# Editing an antibody against an iron-sulfur cluster carrier protein

The target, an iron-sulfur cluster carrier protein: MVNKGQIEEVLSKIVDPEIGLPITEMKLVDKIDINEKGEVSIEFHLTAPFCPPIFALHIAEEIKKNVSGIEGVKDVKVTLKGHYMAEAINKMVNKKK

The starting antibody Fv: VH: QVQLQESGPGLVKPSETLSLTCTVSGFSISRYSWHWVRQAPGKGLEWLGVILGSGRTYYNTPFTSRLTISVDTSKNQFSLKLSSVTAADTAVYYCARGLGGVIDHWGQGTLVTVSS VL: EIVLTQSPDFQSVTPKEKVTITCRASQSIGIFLHWYQQKPDQSPKLLIKHATTLESGIPSRFSGSGSGTDFTLTINSLEAEDAATYYCQQLFDVPFTFGQGTKLEIK

The predicted pose of the binder on its target:
Amino acid sequence: MVNKGQIEEVLSKIVDPEIGLPITEMKLVDKIDINEKGEVSIEFHLTAPFCPPIFALHIAEEIKKNVSGIEGVKDVKVTLKGHYMAEAINKMVNKKK
Amino acid sequence: QVQLQESGPGLVKPSETLSLTCTVSGFSISRYSWHWVRQAPGKGLEWLGVILGSGRTYYNTPFTSRLTISVDTSKNQFSLKLSSVTAADTAVYYCARGLGGVIDHWGQGTLVTVSS
Amino acid sequence: EIVLTQSPDFQSVTPKEKVTITCRASQSIGIFLHWYQQKPDQSPKLLIKHATTLESGIPSRFSGSGSGTDFTLTINSLEAEDAATYYCQQLFDVPFTFGQGTKLEIK
Repeated sequence: MVNKGQIEEVLSKIVDPEIGLPITEMKLVDKIDINEKGEVSIEFHLTAPFCPPIFALHIAEEIKKNVSGIEGVKDVKVTLKGHYMAEAINKMVNKKK
Repeated sequence: QVQLQESGPGLVKPSETLSLTCTVSGFSISRYSWHWVRQAPGKGLEWLGVILGSGRTYYNTPFTSRLTISVDTSKNQFSLKLSSVTAADTAVYYCARGLGGVIDHWGQGTLVTVSS
Repeated sequence: EIVLTQSPDFQSVTPKEKVTITCRASQSIGIFLHWYQQKPDQSPKLLIKHATTLESGIPSRFSGSGSGTDFTLTINSLEAEDAATYYCQQLFDVPFTFGQGTKLEIK
């Protein structure tokens, strides 16, 4: 059974692309929701709303990949907030295969 | 105040590895993004690659097999290694800092000549 | 790869004239376009970030406009010290390409 602590542990190893500190330490993770089906929703922001969109996409993908690797996680939705290209990035990172 | 200084050999033989170091003062190397850009004599600027505070690297496509950018946090330095050089790699090499999606500080540049 | 094409490649200009340099991207890059000035034997210097935002310490005679694919750098009363090569760069997608440069010389 996945819990918030397991997700936070994984997120603590993901760093802001420009500052290089863990996104959890920088308080960039705004919301973590877990349902009984093992579906996880993570909302986050970055300190630079105009950082290169490819950097923002790759960190959103890193969050999705690493959280998806936790035992018991069935699906992960990642939502970037506050970036100039947030809507496009969110569509790309959450695209079903 | 952030200052960047390139150092390394000014002359490298063909087929050998070009190796440069950028020494950063005024801020921690473990932050920001750190770029290498070069300029062949009389030519335009060519972006080579970047290393992020996260340790992630991105390289320009023709260099993906020959280029390595790395960080030495204990010396507050980042470096470039470009293997298998030819005369086409003769250029002024700049190190630079990225912040907020732009390159806002540049080193003074160092000329590297690839010649027998 | 995103190609940036600058126009003109070279321009001979008179002091106090208005000068316009263009940069066209091969695909939309939003506002992720930046302008640099490089004087002879010097490192590049950031002028304009995110298409329109003047970098601190840059004279107000410099301005930038555009979004998407078509961008313009304007110098609204050229001074002799503005003789330099100007580059646009995109930071939308890797590789973070530069335009080929526009050289301004004083008549």

The site on the target comprised a loop bearing Pro17, acidic Glu18 and Ile19, a largely hydrophobic stretch running from Thr47 through Phe50 and Pro52 into a helix, and neighbouring Tyr84 and Met85. Antibody residues are labelled heavy or light, and numbering is sequential along each chain.

Every structure and outcome was computed, with nothing measured in a lab. Each variant was built on the current lead, the best design up to that point.

## The heavy and light loops around the site

The first variant combined heavy R56A with light F32I and L91Y. Heavy Arg56 had hydrogen-bonded to target His58, light Phe32 had covered target Phe50, Pro53, Tyr84 and Met85, and light Leu91 had touched target Pro52. With these edits, predicted binding appeared diminished. Light Tyr91 gained a hydrogen bond to target Glu18, but the His58 contacts disappeared and light Ile32 reached only Phe50 and Tyr84. The losses probably outweighed the new bond.

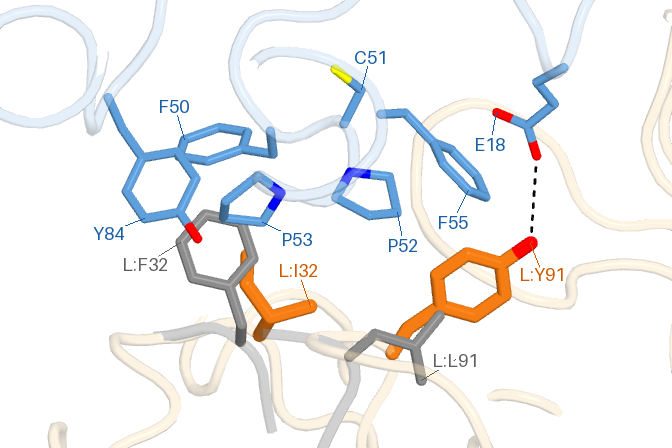
Light F32I and L91Y near target Glu18, Phe50 and Pro52, with old side chains gray, new ones orange and target residues blue. The close-ups each come from a single predicted structure, whose polar contacts are dashed; the text goes by what most predictions agree on, which may be fewer bonds.

Next came heavy G53F and light F96L. Heavy Gly53 had shared a backbone hydrogen bond with target Pro17, while light Phe96 had rested against target Pro52, Ile54 and Phe55. The computed result was a large loss relative to the current lead, with no reliable binding arrangement. A ring in place of glycine may have crowded the Pro17 loop.

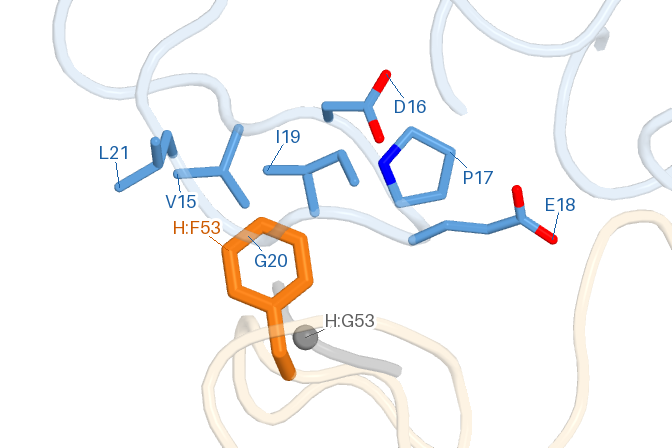
Heavy G53F, overlaid on the earlier design's pose, beside target residues Val15 to Leu21.

Heavy R56H and G101I replaced the arginine at target His58 and a glycine that grazed target Glu18 and Phe50 through Pro52. Following these edits, predicted binding was sharply reduced. The antibody's placement became uncertain, perhaps because branched isoleucine needed more room than was available.

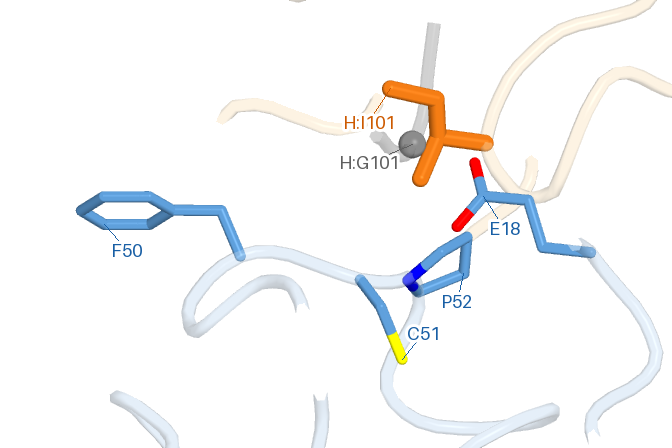
Heavy G101I beside target Glu18, Phe50, Cys51 and Pro52.

Heavy L99H and G100V came with light D93I. Heavy Leu99 had skimmed target Glu18, the heavy Gly100 backbone had hydrogen-bonded to it, and light Asp93 had brushed target Ile54. In their presence, modelled binding appeared greatly diminished. No dependable complex emerged to explain why, though valine could have strained the heavy loop.

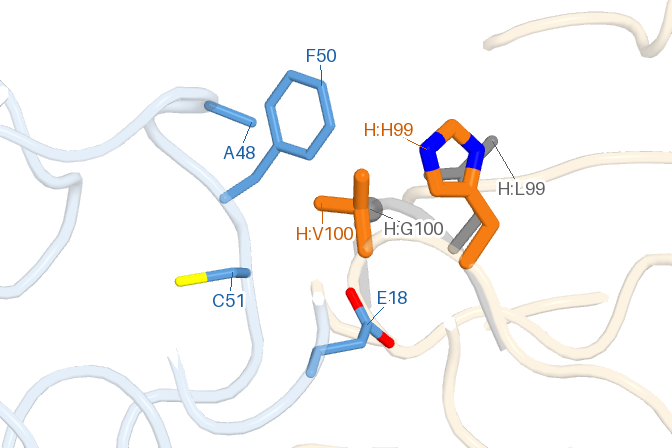
Heavy G100V and L99H near target Glu18, Ala48 and Phe50.

Heavy Y32W changed a residue bonded backbone to backbone with target Glu18, and light F96Y added a hydroxyl to the ring facing target Pro52, Ile54 and Phe55. The prediction was a large loss against the current lead, and the geometry was unresolved. Burying a hydroxyl among nonpolar groups may have been costly, as may the bulkier tryptophan.

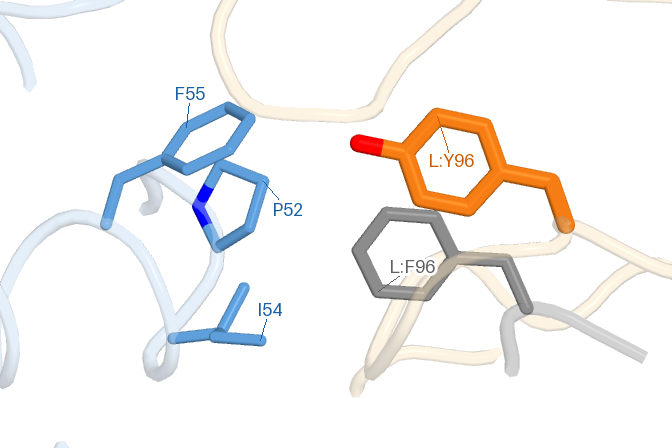
Light F96Y beside target Pro52, Ile54 and Phe55.

Heavy Y32N and light F96T altered the same two positions, joined by heavy R31Y, where arginine had leaned on target Ile19. Afterward, expected binding was much reduced, with no convincing placement. Threonine may have been too small for the hydrophobic patch, but its effect was not isolated.

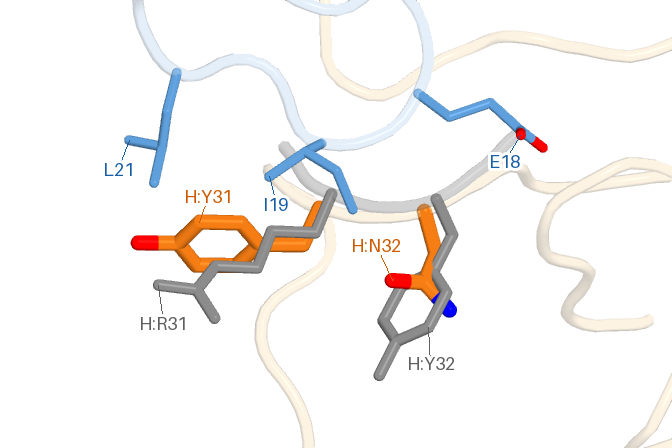
Heavy R31Y and Y32N near target Glu18, Ile19 and Leu21.

## Around target Phe50 and Cys51

Heavy G100N replaced the glycine bonded to target Glu18, and light F32Y extended the ring lying on target Phe50, Pro53, Tyr84 and Met85. With this pair, predicted binding appeared enhanced, and the variant became the current lead.

Both new side chains hydrogen-bonded to the backbone of target Phe50 and Cys51. Light Tyr32 kept the old ring's packing, and heavy Asn100 settled against target Ala48 and Phe50, although light Leu91 left target Pro52. Supplying polar partners to exposed backbone plausibly helped, through either edit or both.

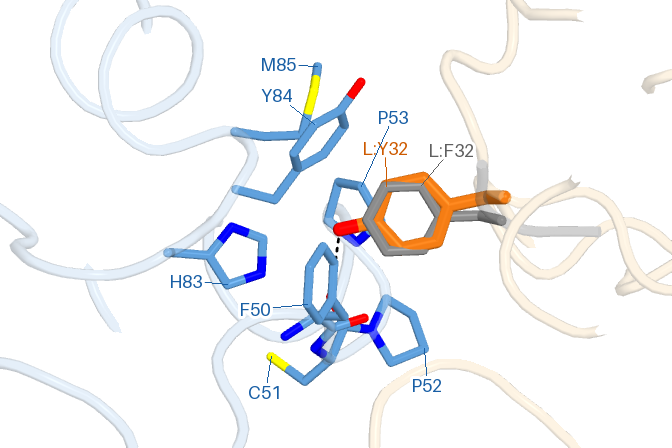
Light F32Y among target Phe50, Cys51, Pro53, Tyr84 and Met85.

Heavy V50F and G101W enlarged a valine at the edge of target Phe55 and a glycine whose backbone now bonded to that of target Phe50. The computed outcome was a large loss relative to the current lead. No trustworthy fit was found, which suggested too little space for one or both rings.

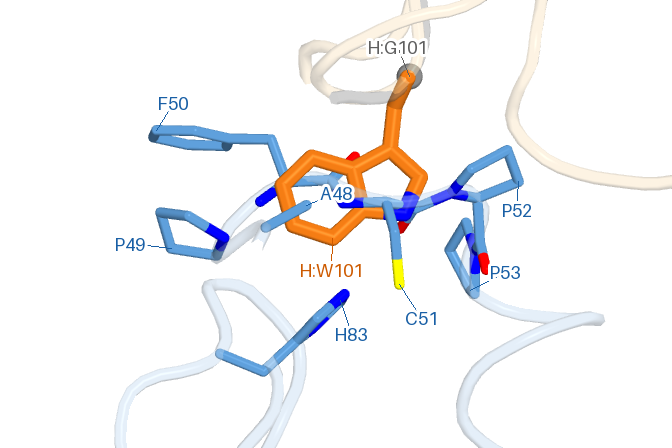
Heavy G101W, overlaid on the earlier design's pose, near target Phe50, Cys51 and Pro52.

## The target's Glu18 loop and its surroundings

Heavy S30R, R31G and L99R followed. Ser30 had grazed target Glu18 through Gly20, Arg31 had lain against target Ile19, and Leu99 had lacked a lasting contact. Following these edits, predicted binding was enhanced, and all three entered the current lead.

Heavy Gly31 took over the backbone bond to target Glu18 from heavy Tyr32, and the heavy Asn100 backbone also bonded to Glu18. Heavy Arg30 found no steady partner, while heavy Arg99 only brushed target Glu18 and Thr47. A better backbone fit or positive charge near the glutamate might have contributed.

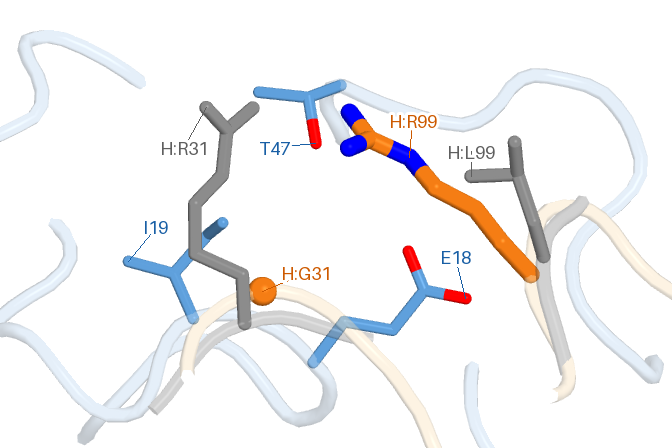
Heavy R31G and L99R near target Glu18, Ile19 and Thr47.

Heavy W34L shrank a residue with no persistent target contact. In its presence, modelled binding appeared essentially unaffected, and the edit was not kept. Leucine also stayed off the target, which probably explained the tolerance.

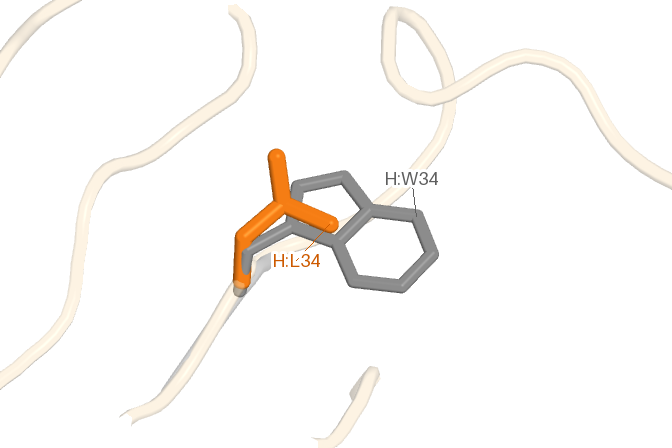
Heavy W34L, with no target residue near enough to draw.

Heavy R99K and G101A were combined with light Y32R. Heavy Arg99 had skimmed target Glu18 and Thr47, heavy Gly101 had bonded to the target Phe50 backbone, and light Tyr32 had supplied packing and hydrogen bonds around Phe50. The predicted result fell far below the current lead, without a credible complex. Losing the aromatic ring or crowding the glycine position could have been responsible.

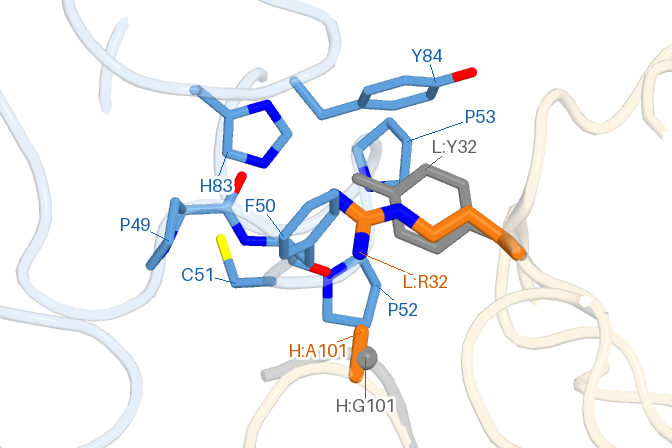
Light Y32R and heavy G101A, overlaid on the earlier design's pose, near target Phe50, Cys51 and Tyr84.

Heavy L52N and Y58Q arrived with light G30L. Heavy Leu52 had touched target Pro17 and Phe55, heavy Tyr58 had also met Phe55, and light Gly30 had just reached target Tyr84. After these edits, computed binding was greatly reduced.

Heavy Asn52 bonded to the target Pro17 backbone and touched Ile19 and Gly20, light Leu30 met target Met85, and heavy Arg30 formed a salt bridge with target Glu25. However, both edited heavy positions left Phe55, and heavy Gly53 and Ser54 lost their backbone bonds to Pro17. The new contacts apparently could not compensate.

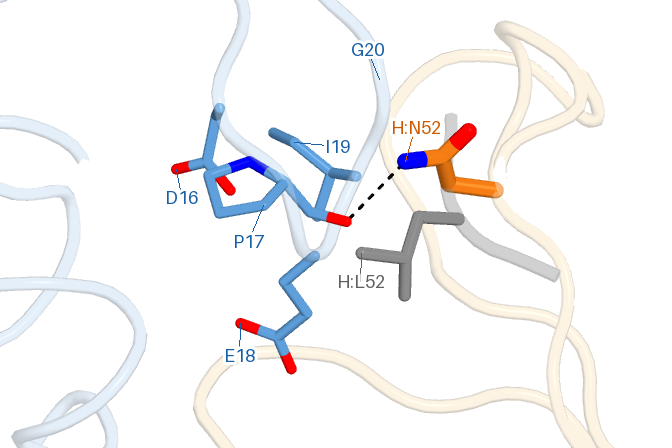
Heavy L52N, with the old binder overlaid on the new pose, beside target Pro17, Ile19 and Gly20.

Heavy R99K was then tried alone, replacing the arginine that grazed target Glu18 and Thr47. With lysine, predicted binding appeared about the same, and the current lead stayed. Lysine made no stable contact, so the earlier loss involving R99K more likely arose from heavy G101A, light Y32R or the combination.

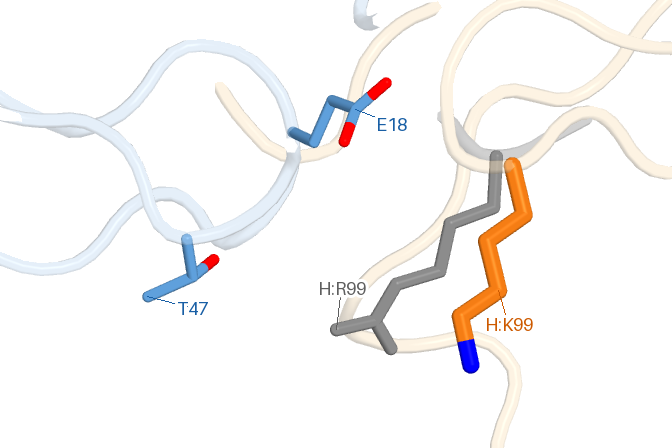
Heavy R99K near target Glu18 and Thr47.

Heavy G53S and N100Y replaced the glycine bonded to target Pro17 and the asparagine engaging target Glu18, Ala48, Phe50 and Cys51. The modelled result was a loss relative to the current lead. Heavy Ser53 added contacts with target Glu18 and Ile19, and heavy Tyr100 bonded to target Thr47. Yet the target Phe50 backbone lost its bonds to heavy positions 100 and 101 and light Tyr32, perhaps because the larger ring displaced its neighbours.

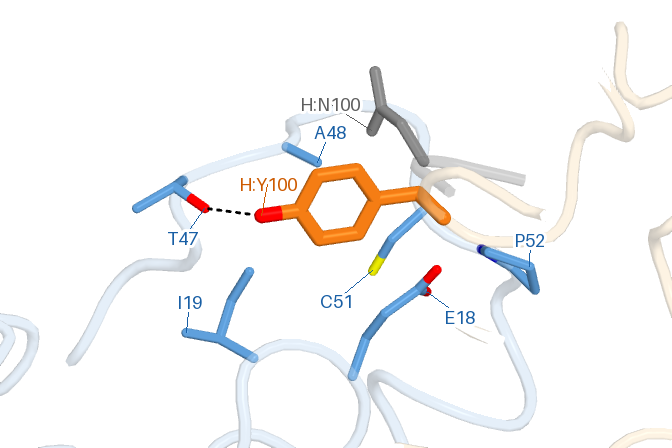
Heavy N100Y, with the old binder overlaid on the new pose, near target Thr47, Ala48 and Cys51.

## From target Phe55 across to Ile19

Light F96W enlarged the ring resting on target Pro52 and Phe55. Following this single edit, predicted binding was enhanced, and it joined the current lead. Tryptophan kept both partners, while heavy Ser33 gained a hydrogen bond to target Glu18 and heavy Tyr58 shifted from target Phe55 to Ile54. Bonds from heavy Gly53 to target Pro17 and heavy Asn100 to target Phe50 were lost. The broader, mostly nonpolar ring probably filled the patch better.

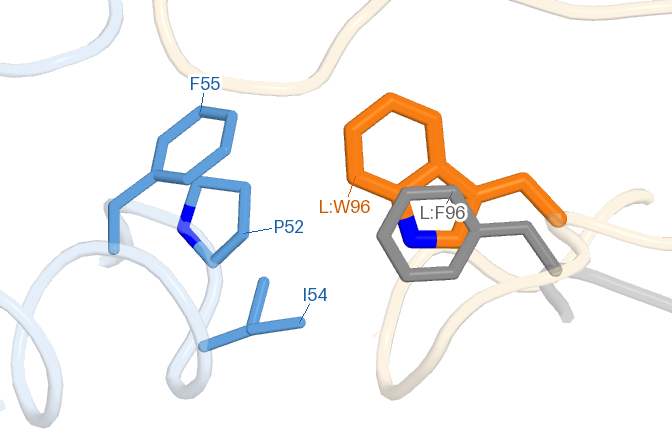
Light F96W beside target Pro52, Ile54 and Phe55.

Heavy S33Y and G101H replaced that Glu18-bonded serine and the glycine now lightly touching target Glu18 and Pro52. With both present, computed binding appeared severely diminished, and the antibody had no well-defined position. Added bulk at close quarters was again a plausible cause.

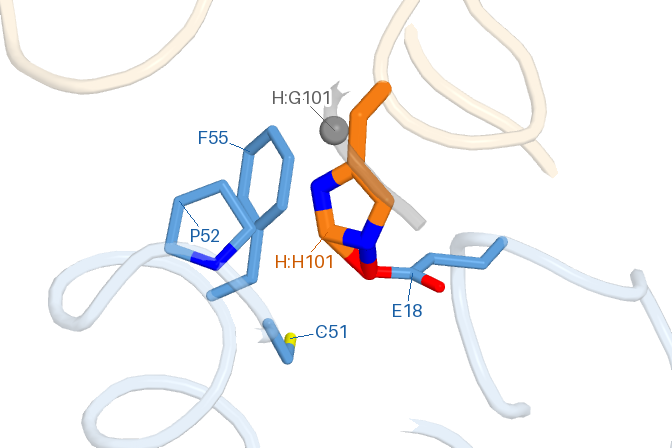
Heavy G101H among target Glu18, Cys51, Pro52 and Phe55.

Heavy G31N added a side chain where glycine had only skimmed target Glu18 and Ile19. The prediction was near parity with the current lead, which was retained. Asparagine lay against Ile19 and bonded to its backbone, so the contacts did not explain the lack of gain.

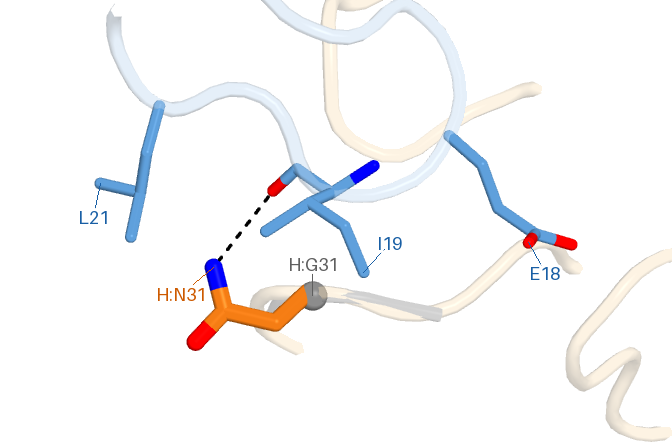
Heavy G31N near target Glu18, Ile19 and Leu21.

## The interface as a whole

The best design was the light F96W variant, which also carried light F32Y and heavy S30R, R31G, L99R and G100N. Its predicted binding was far better than the starting antibody's, and its interface was modelled with confidence.

Its sequence: VH: QVQLQESGPGLVKPSETLSLTCTVSGFSIRGYSWHWVRQAPGKGLEWLGVILGSGRTYYNTPFTSRLTISVDTSKNQFSLKLSSVTAADTAVYYCARGRNGVIDHWGQGTLVTVSS VL: EIVLTQSPDFQSVTPKEKVTITCRASQSIGIYLHWYQQKPDQSPKLLIKHATTLESGIPSRFSGSGSGTDFTLTINSLEAEDAATYYCQQLFDVPWTFGQGTKLEIK

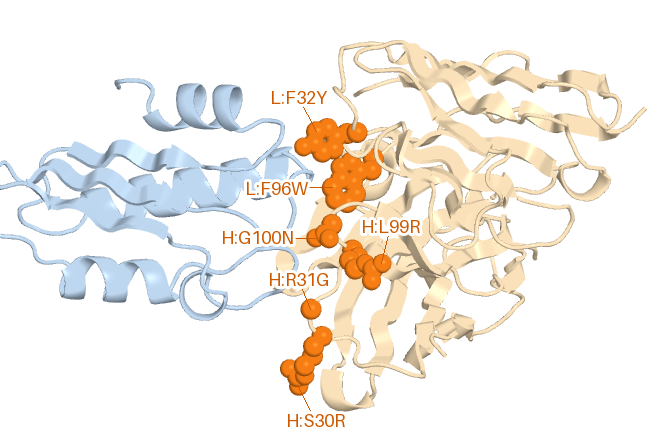
The final complex, with the target pale blue, the binder pale orange and side chains that differ from the start as orange spheres.

The predictions favored aromatic cover for the target's hydrophobic surface. Tryptophan at light 96, the only edit shown to help by itself, covered target Pro52 and Phe55. Tyrosine at light 32 covered target Phe50, Pro53, Tyr84 and Met85 while bonding to the Cys51 backbone. Heavy Leu52 and Tyr58 and light Ile31 and Phe92 extended this packing. Around target Pro17 and Glu18, the preference was for compact residues that hydrogen-bonded through side chain or backbone: heavy Ser33, Gly53, Ser54 and Asn100.

The predictions disfavored variants that removed the ring at light 32, put leucine, threonine or tyrosine at light 96, made heavy 52 and 58 polar amides, or replaced heavy Gly53 or Gly101. Those edits always came with others, so individual blame remained uncertain, but every variant that replaced heavy Gly101 was predicted to bind far worse.